# Fitting a minibinder to a polyketide cyclase

Oily side chains and backbone polar groups ask different things of a binding partner, and this site on a bacterial polyketide cyclase presents both. Its helical stretch is rich in tryptophan, leucine and isoleucine, with neighboring loops supplying further rings and an arginine. The problem is to cover that uneven surface with a 66-residue minibinder.

Target sequence: MAEYRLLTIWRIEAPLEEVYAAIRDSLRWPEWWPGVRNVEQVAPGDTDGINSVWRYSWQGPLPYRVAFEVCATRIEKLVAIEGTARGDLEGIGRWHFSRQDAVSVISCEWHVRSTRWWMNLIAPLARPMFIRNHALVMAQGGEGLARRLGALLVGQEHIDLMAATVPRAAKV

Starting binder: MNDLTVTVDVLSVDEEDRSVTIRLTMEDEDGNVVSEDAVIYNDDDEDDLRYKARELYLRALRRLLQ

Folding the sequences together gives this model.
Amino acid sequence: MAEYRLLTIWRIEAPLEEVYAAIRDSLRWPEWWPGVRNVEQVAPGDTDGINSVWRYSWQGPLPYRVAFEVCATRIEKLVAIEGTARGDLEGIGRWHFSRQDAVSVISCEWHVRSTRWWMNLIAPLARPMFIRNHALVMAQGGEGLARRLGALLVGQEHIDLMAATVPRAAKV
Amino acid sequence: MNDLTVTVDVLSVDEEDRSVTIRLTMEDEDGNVVSEDAVIYNDDDEDDLRYKARELYLRALRRLLQ
């Protein structure tokens, strides 16, 4: 199965509480995050939201959707939100929140493997495409969130945590 | 050999036919660009995929050199 470990960092000039609240309220993501097509709460979890289950449908610029459920496993107000994913993608998602002066710093680590037959079939050739598609979805998120908050997106980064030792496309 | 940039994109997924259409795009150092498409079926194995990828690469390369 094809495995991905991807890190996105958003830097937004907005109060951390507003950023955290927007990420925490995943039902509203489709309102500002173009790549998030649908979000549905499957289970409410406990009073802190641990064990809540959310069903997502995601689509980047490429002509396919992925659907998966995330079960929240860690929620620390203004610090971290983590969950396990099952479905078309399986693994772990981790949000971390911090503040550097006037800038809120949001990171999202996405460590998953695909369960889709065609994604696994073409992955030897198409891994860079899947990574680029994820980065585009996350970039839409950073831009959308900043716009929703009326804030400046100071910067964003998208990093493949697994690709550091493998040369990009062989030189000929 | 010139440096070649090779990218692969998905154009469509047909769940009923259990196929995926991919596009290989090749660009040389001079900015010449060609693209070639292939259909990959669910019953293609890893060796079939490698063969189709090589054919696609060679077709693109041949066009680029014209």

All structures and binding outcomes here are computed, not measured. Each candidate is built on and compared with the baseline, the best design so far. Mutations always refer to the binder.

## 1. Asp3Pro and Glu15Lys

Is it correct to say that Asp3Pro with Glu15Lys outperforms the baseline?

Prediction: No, it underperforms and is dropped. Both are loop positions. Asp3 has no lasting contact, but Glu15 forms a salt bridge with target Arg116 and a hydrogen bond to Trp117. The candidate cannot be placed reliably, perhaps because lysine brings positive charge toward the arginine.

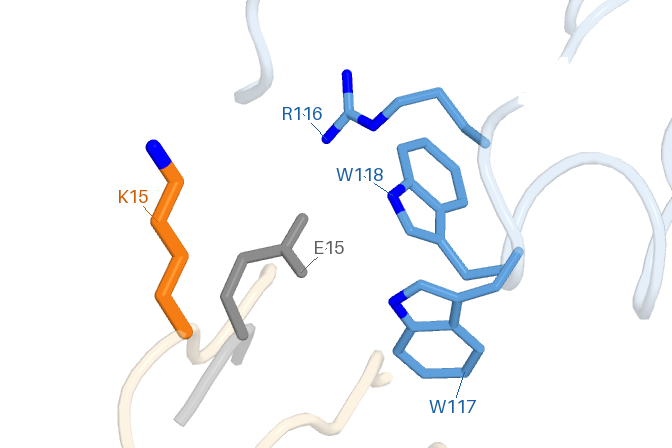
Glu15Lys beside target Arg116, Trp117 and Trp118, with the old side chain gray, the new one orange and target residues blue. In every panel, a dashed line is a polar contact in that particular model; some don't hold up in repeat predictions, and the text doesn't count them.

## 2. Ser12Thr

Does Ser12Thr raise binding?

Prediction: It doesn't; binding is flat, and serine stays. On the first strand, Ser12 only grazes target Pro63, and threonine makes no consistent contact. The extra methyl group apparently finds nothing to cover.

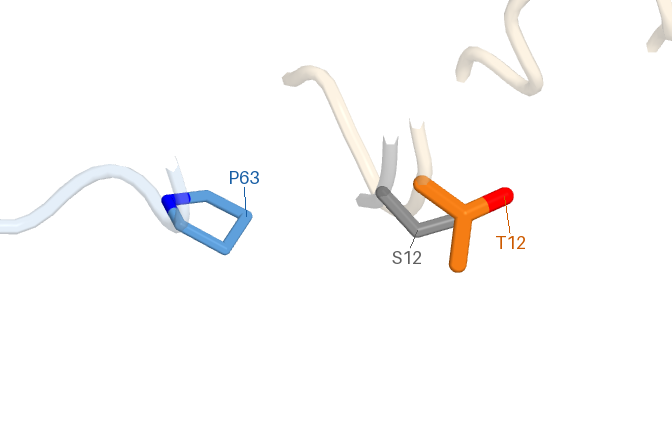
Ser12Thr near target Pro63.

## 3. Met1Arg and Ala53Leu

Is the Met1Arg, Ala53Leu candidate worse at binding than the baseline?

Prediction: No, they're comparable, and the baseline stands. Terminal position 1 stays free, while helix position 53 rests on target Leu125 as either alanine or leucine. Binder Leu49 gains target Leu121, but Glu15 and Arg18 lose their contacts with target Trp117, possibly an even trade.

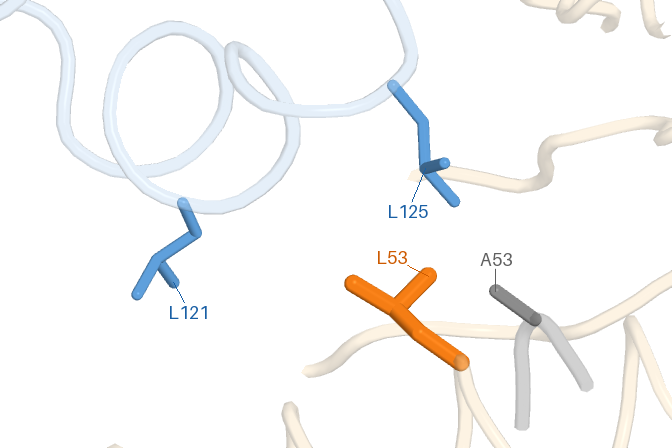
Ala53Leu with target Leu121 and Leu125.

## 4. Asn42Phe and Leu49Arg

How do Asn42Phe and Leu49Arg rate as a modification?

Prediction: Harmful to binding, most likely, so neither is kept. Loop residue Asn42 lies against target Trp117, and helix residue Leu49 against Pro124. The candidate has no dependable pose. Arginine may suit this nonpolar patch poorly, or phenylalanine may crowd the tryptophan.

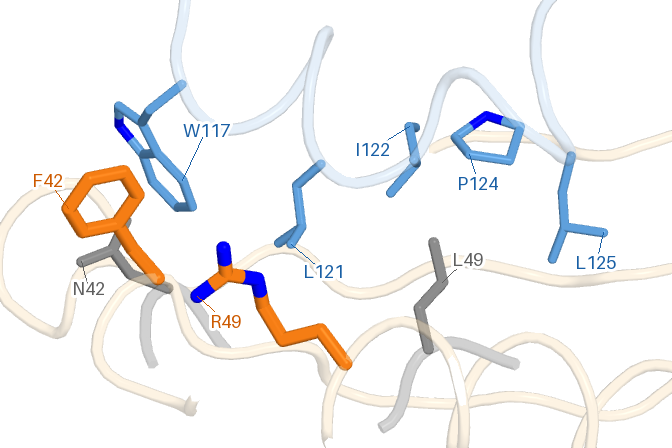
Asn42Phe and Leu49Arg among target Trp117, Leu121, Pro124 and Leu125.

## 5. Tyr41Arg and Asn42Lys

Is it fair to say that Tyr41Arg with Asn42Lys outperforms the baseline?

Prediction: Yes, it does, and it becomes the baseline. Position 41, on the third strand, trades a glancing contact with target Leu121 for one with Trp117. Lys42 keeps asparagine's place against Trp117, a ring that can accommodate lysine's long carbon chain.

Binder Val10 gains target Pro63 and Leu49 gains Leu121, although binder Arg18 slips off Trp117. The broader packing may explain the benefit, but neither mutation can be credited alone.

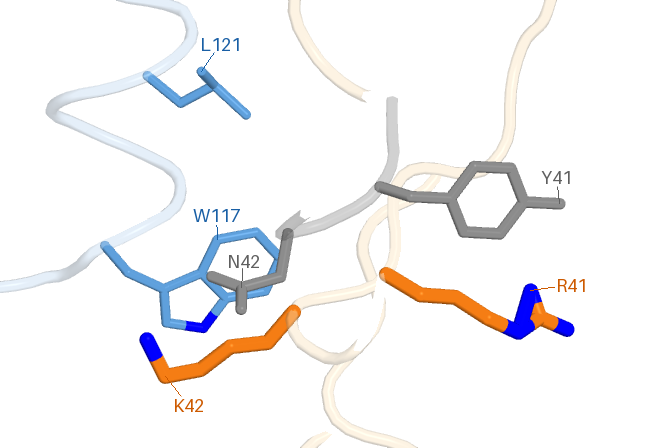
Asn42Lys and Tyr41Arg beside target Trp117 and Leu121.

## 6. Leu11Val and Val20Arg

Do Leu11Val and Val20Arg raise binding?

Prediction: They don't; they lower it greatly and are discarded. First-strand Leu11 merely brushes target Pro63, whereas second-strand Val20 sits against Trp118. No credible pose emerges. Replacing a compact hydrophobic contact with a long, charged side chain is the likelier cause.

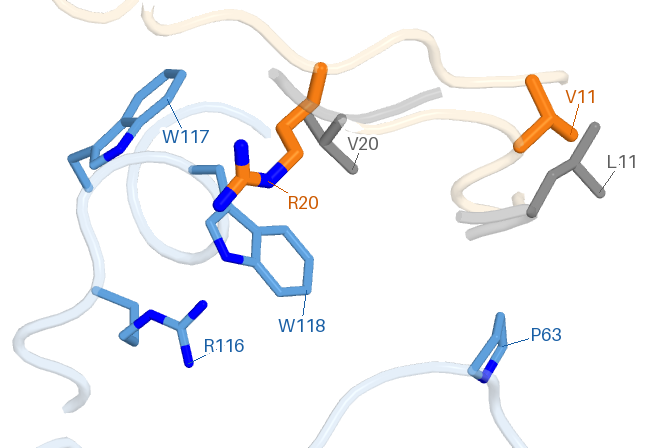
Val20Arg and Leu11Val with target Pro63, Arg116, Trp117 and Trp118.

## 7. Val20Ala and Lys42His

Is the Val20Ala, Lys42His candidate worse at binding?

Prediction: Yes, worse, so the baseline holds. Val20 and Lys42 cover target Trp118 and Trp117 respectively, and with both replaced the pose is uncertain. Alanine may be too short to reach its tryptophan, though histidine could also contribute.

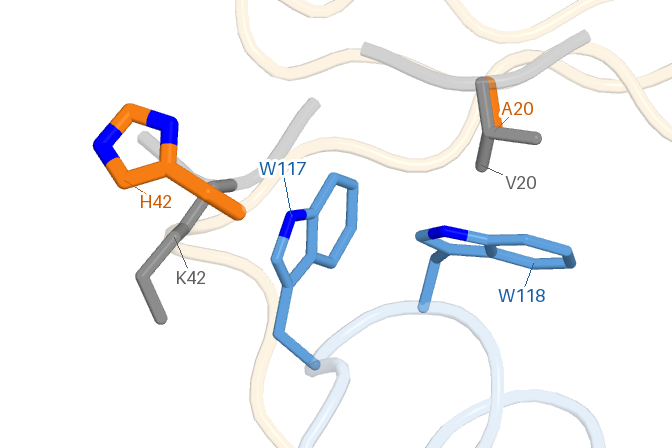
Val20Ala and Lys42His beside target Trp117 and Trp118.

## 8. Leu4Tyr and Arg41Val

How do Leu4Tyr and Arg41Val rate for binding?

Prediction: Neutral, most likely, and they are left behind. Loop position 4 loses a faint contact with target Lys171, while Val41 settles against Leu121. Binder Arg18 and Asp43 replace Lys42 on target Trp117, and binder Leu49 moves from target Leu121 to Ile122. Packing seems redistributed with little net gain.

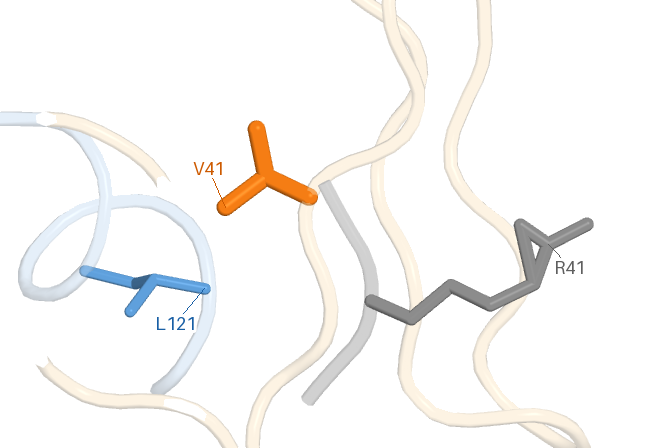
Arg41Val near target Leu121, with the old binder laid onto the new pose.

## 9. Thr5Glu

Is it correct that Thr5Glu outperforms the baseline?

Prediction: No, performance is on par, and threonine remains. First-strand Thr5 skims target Lys171. Glutamate could in principle pair with that lysine, but it forms no persistent contact.

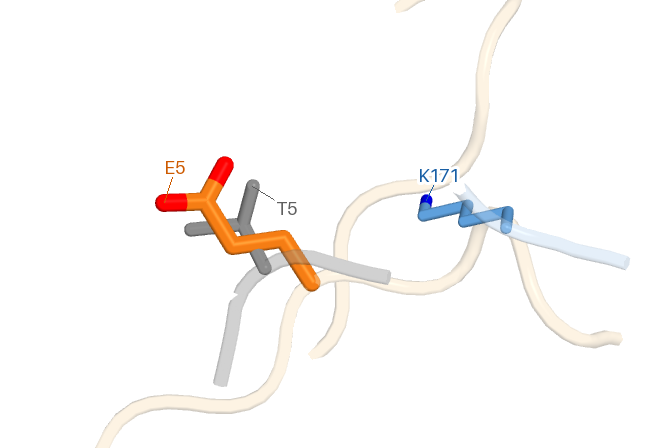
Thr5Glu near target Lys171.

## 10. Val6Leu

Does Val6Leu raise binding?

Prediction: It does, and it joins the baseline. On the first strand, Val6 only brushes target Lys171 and Val172. The longer leucine reaches target Leu125, and binder Leu49 picks up Ile122. The added reach plausibly extends the hydrophobic cover over the target helix.

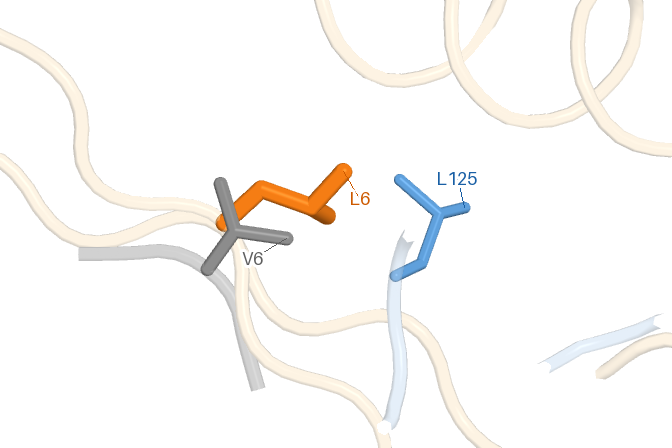
Val6Leu with target Leu125.

## 11. Val8Tyr and Asp44Phe

Is the Val8Tyr, Asp44Phe candidate worse at binding?

Prediction: Yes, far worse, and it is dropped. First-strand Val8 nestles against target Leu125 and Ala126, while loop residue Asp44 hardly meets Leu121. The candidate finds no trustworthy placement. Tyrosine may be too large for valine's space, though phenylalanine's share is unknown.

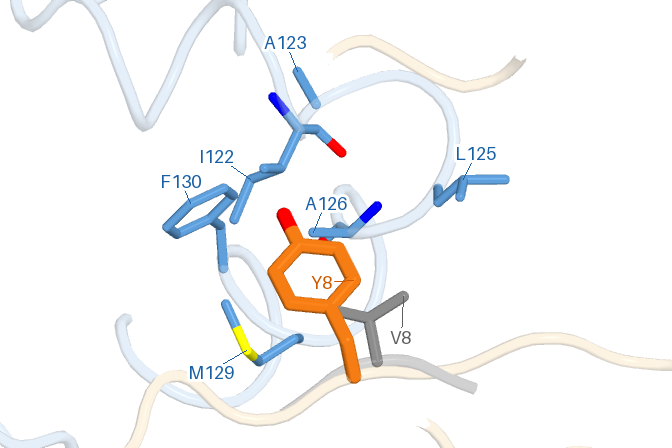
Val8Tyr among target Ile122, Leu125, Ala126 and Met129, with the candidate laid onto the earlier pose.

## 12. Val8Ile and Asp44Gly

How do Val8Ile and Asp44Gly rate for binding?

Prediction: Harmful, most likely, so the baseline stays. Ile8 retains target Leu125 and Ala126, and Gly44 gives up only a marginal contact with Leu121. These contacts do not explain the decline. Slight crowding or a looser loop are both possible.

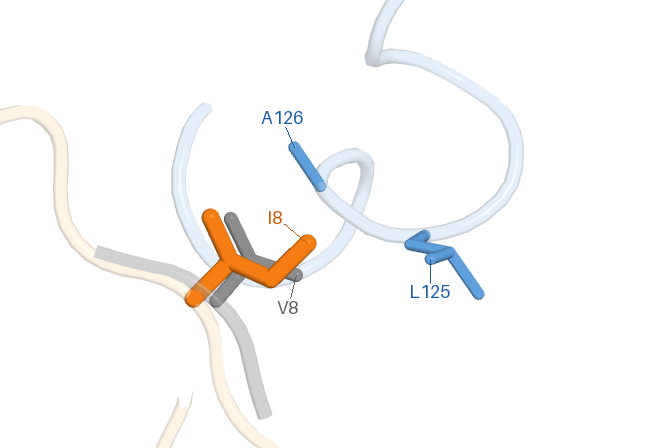
Val8Ile beside target Leu125 and Ala126.

## 13. Asp45Thr and Glu46His

Is it fair to say that Asp45Thr with Glu46His outperforms the baseline?

Prediction: Yes, it does, and both carry forward. Loop position 45 grazes target Leu121 before and after. In the binder's helix, Glu46 scarcely reaches target Leu121 and Pro124, but His46 lies against both and hydrogen-bonds to the backbone of Asn120 and Leu121.

Histidine offers a flat ring and polar nitrogens, suiting a spot where oily side chains adjoin accessible backbone. It is the likelier contributor, although the pair also removes two negative charges.

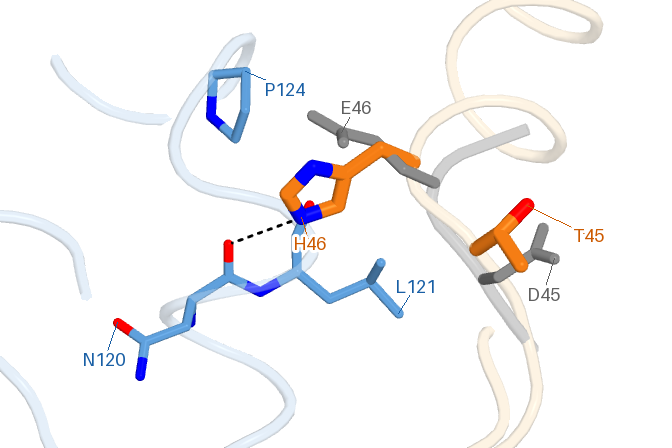
Glu46His and Asp45Thr with target Asn120, Leu121 and Pro124.

## 14. Val8Trp and Thr45Trp

Do Val8Trp and Thr45Trp raise binding?

Prediction: They don't; it falls sharply, and neither is kept. Trp8 holds target Leu125 but loses Ala126, and Trp45 has no stable partner. Binder Leu6, Val10 and Val20 lose target Leu125, Pro63 and Trp117 respectively, despite new contacts from binder Glu15, Ile22 and Leu49. Bulk at position 8 may be prying neighbors away.

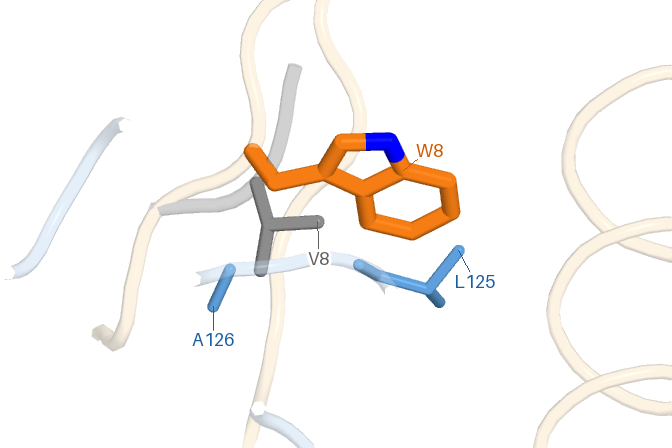
Val8Trp beside target Leu125 and Ala126.

## 15. Ile40Phe

Is Ile40Phe worse at binding than the baseline?

Prediction: Yes, worse, so isoleucine stays. This third-strand position switches from target Leu121 to Ile122, and binder Leu6, Val10 and Val20 again lose those same contacts. New polar links, from binder Val8 and Asp9 to target Arg132 and from Glu15 to Trp117, apparently cannot compensate. The ring seems to upset the surrounding fit.

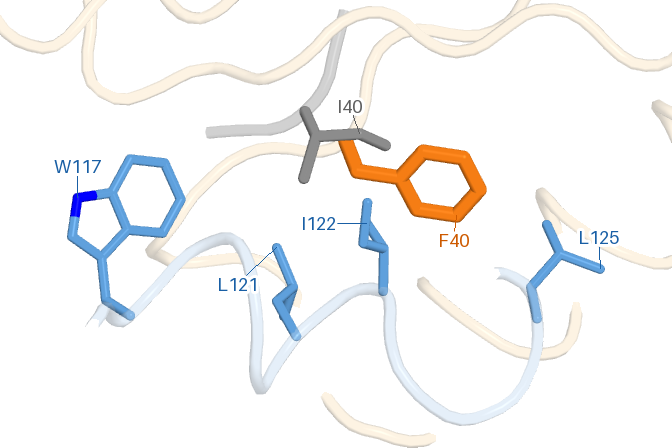
Ile40Phe among target Trp117, Leu121, Ile122 and Leu125.

## 16. Asp3Tyr and Arg41Ile

How do Asp3Tyr and Arg41Ile rate for binding?

Prediction: Harmful, most likely, and they are set aside. Position 3 remains unengaged. Ile41 presses on target Leu121, which arginine only brushed, but the pose shifts and binder Ile40 loses that leucine. At target Trp117, binder Glu15, Arg18 and Asp43 replace Val20 and Lys42. Since valine at 41 was tolerated, hydrophobicity there is an incomplete explanation.

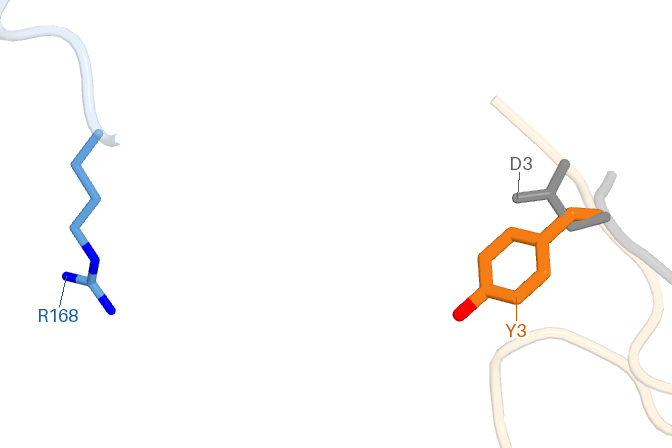
Asp3Tyr with target Arg168.

## 17. Val10Ala and Leu49Tyr

Is it correct that Val10Ala with Leu49Tyr outperforms the baseline?

Prediction: No, it underperforms, and the baseline stands. First-strand Ala10 keeps target Met129 but loses Pro63. Tyr49 keeps target Leu125 and trades Ile122 for a hydrogen bond to the Leu121 backbone. The binder shifts, costing His46 its backbone hydrogen bonds and Leu6 its packing. Those losses probably outweigh new contacts from binder Asp9 and Glu15.

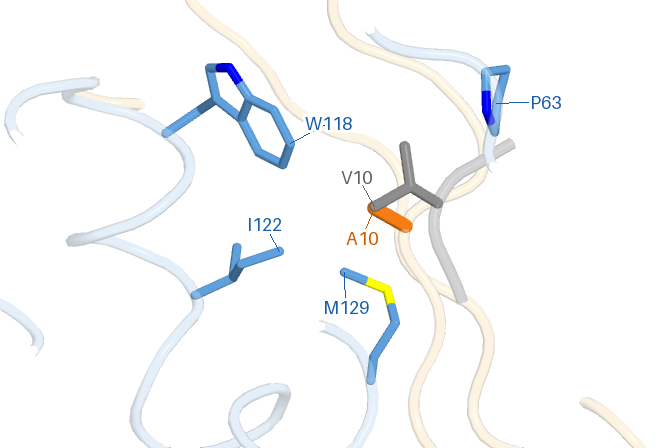
Val10Ala with target Pro63, Trp118, Ile122 and Met129.

## 18. Asp3Asn and Lys42Ala

Do Asp3Asn and Lys42Ala raise binding?

Prediction: They don't; binding is level, and the baseline is unchanged. Position 3 still has no partner. Ala42 continues to touch target Trp117, although binder Val20 loses that contact. Lysine's charge and length therefore appear dispensable here.

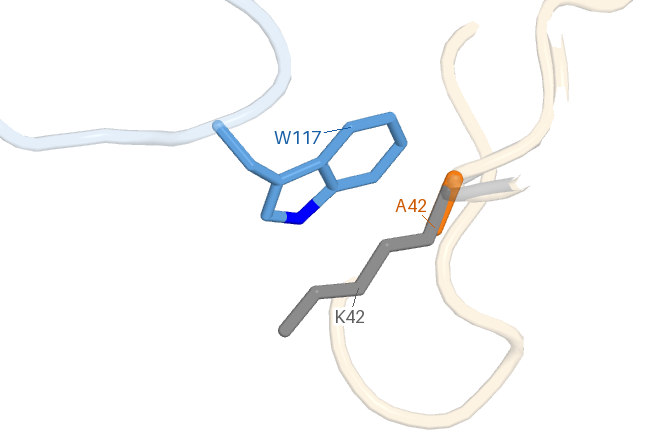
Lys42Ala beside target Trp117.

## 19. Asp9Leu and Arg18Lys

Is the Asp9Leu, Arg18Lys candidate worse at binding?

Prediction: No, it's better, and both are kept. First-strand position 9 lightly touches target Leu62 and Met129 before and after, as second-strand position 18 does Trp117. The contacts leave the gain unexplained, though removing a charge beside two nonpolar residues could help.

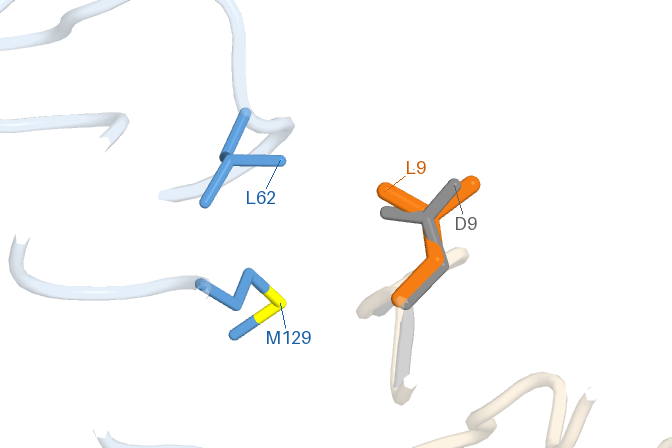
Asp9Leu near target Leu62 and Met129.

## What this target wants

The best design is candidate 19, carrying Val6Leu, Asp9Leu, Arg18Lys, Tyr41Arg, Asn42Lys, Asp45Thr and Glu46His. It is predicted to bind far better than the starting binder, with a confidently modelled interface.

Final binder: MNDLTLTVLVLSVDEEDKSVTIRLTMEDEDGNVVSEDAVIRKDDTHDDLRYKARELYLRALRRLLQ

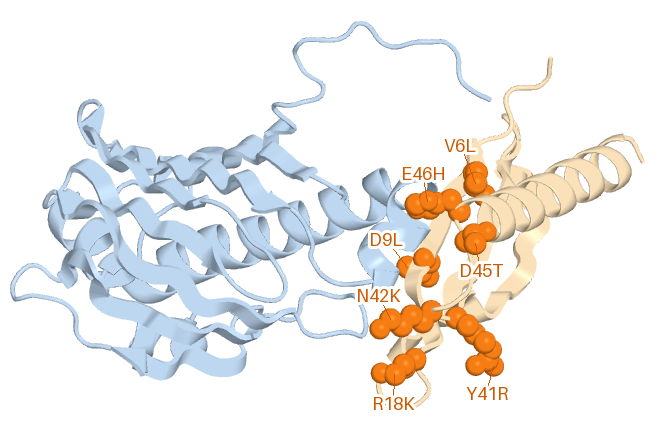
The final complex, with the target pale blue, the binder pale orange and side chains that differ from the start as orange spheres.

The predictions favor a sheet of modestly sized aliphatic side chains. Binder Leu6 and Val8 cover target Leu125, with Val8 also on Ala126. Val10 meets target Pro63 and Met129, Val13 meets Tyr64 and Trp118, and Val20 meets both Trp117 and Trp118. Binder Ile40 covers target Leu121, and Leu49 covers Ile122 and Leu125.

Around this core, they favor an acid at binder position 15 facing target Arg116, and histidine at 46 to combine packing with backbone hydrogen bonds. Position 42 touches target Trp117 as either lysine or alanine.

The predictions discourage a ring at position 40. Less certainly, because these mutations came in pairs, they also discourage enlarging Val8, shrinking Val10 or Val20, putting positive charge at 15, 20 or 49, and placing tyrosine at 49. New polar contacts do not appear to repay disrupted hydrophobic packing.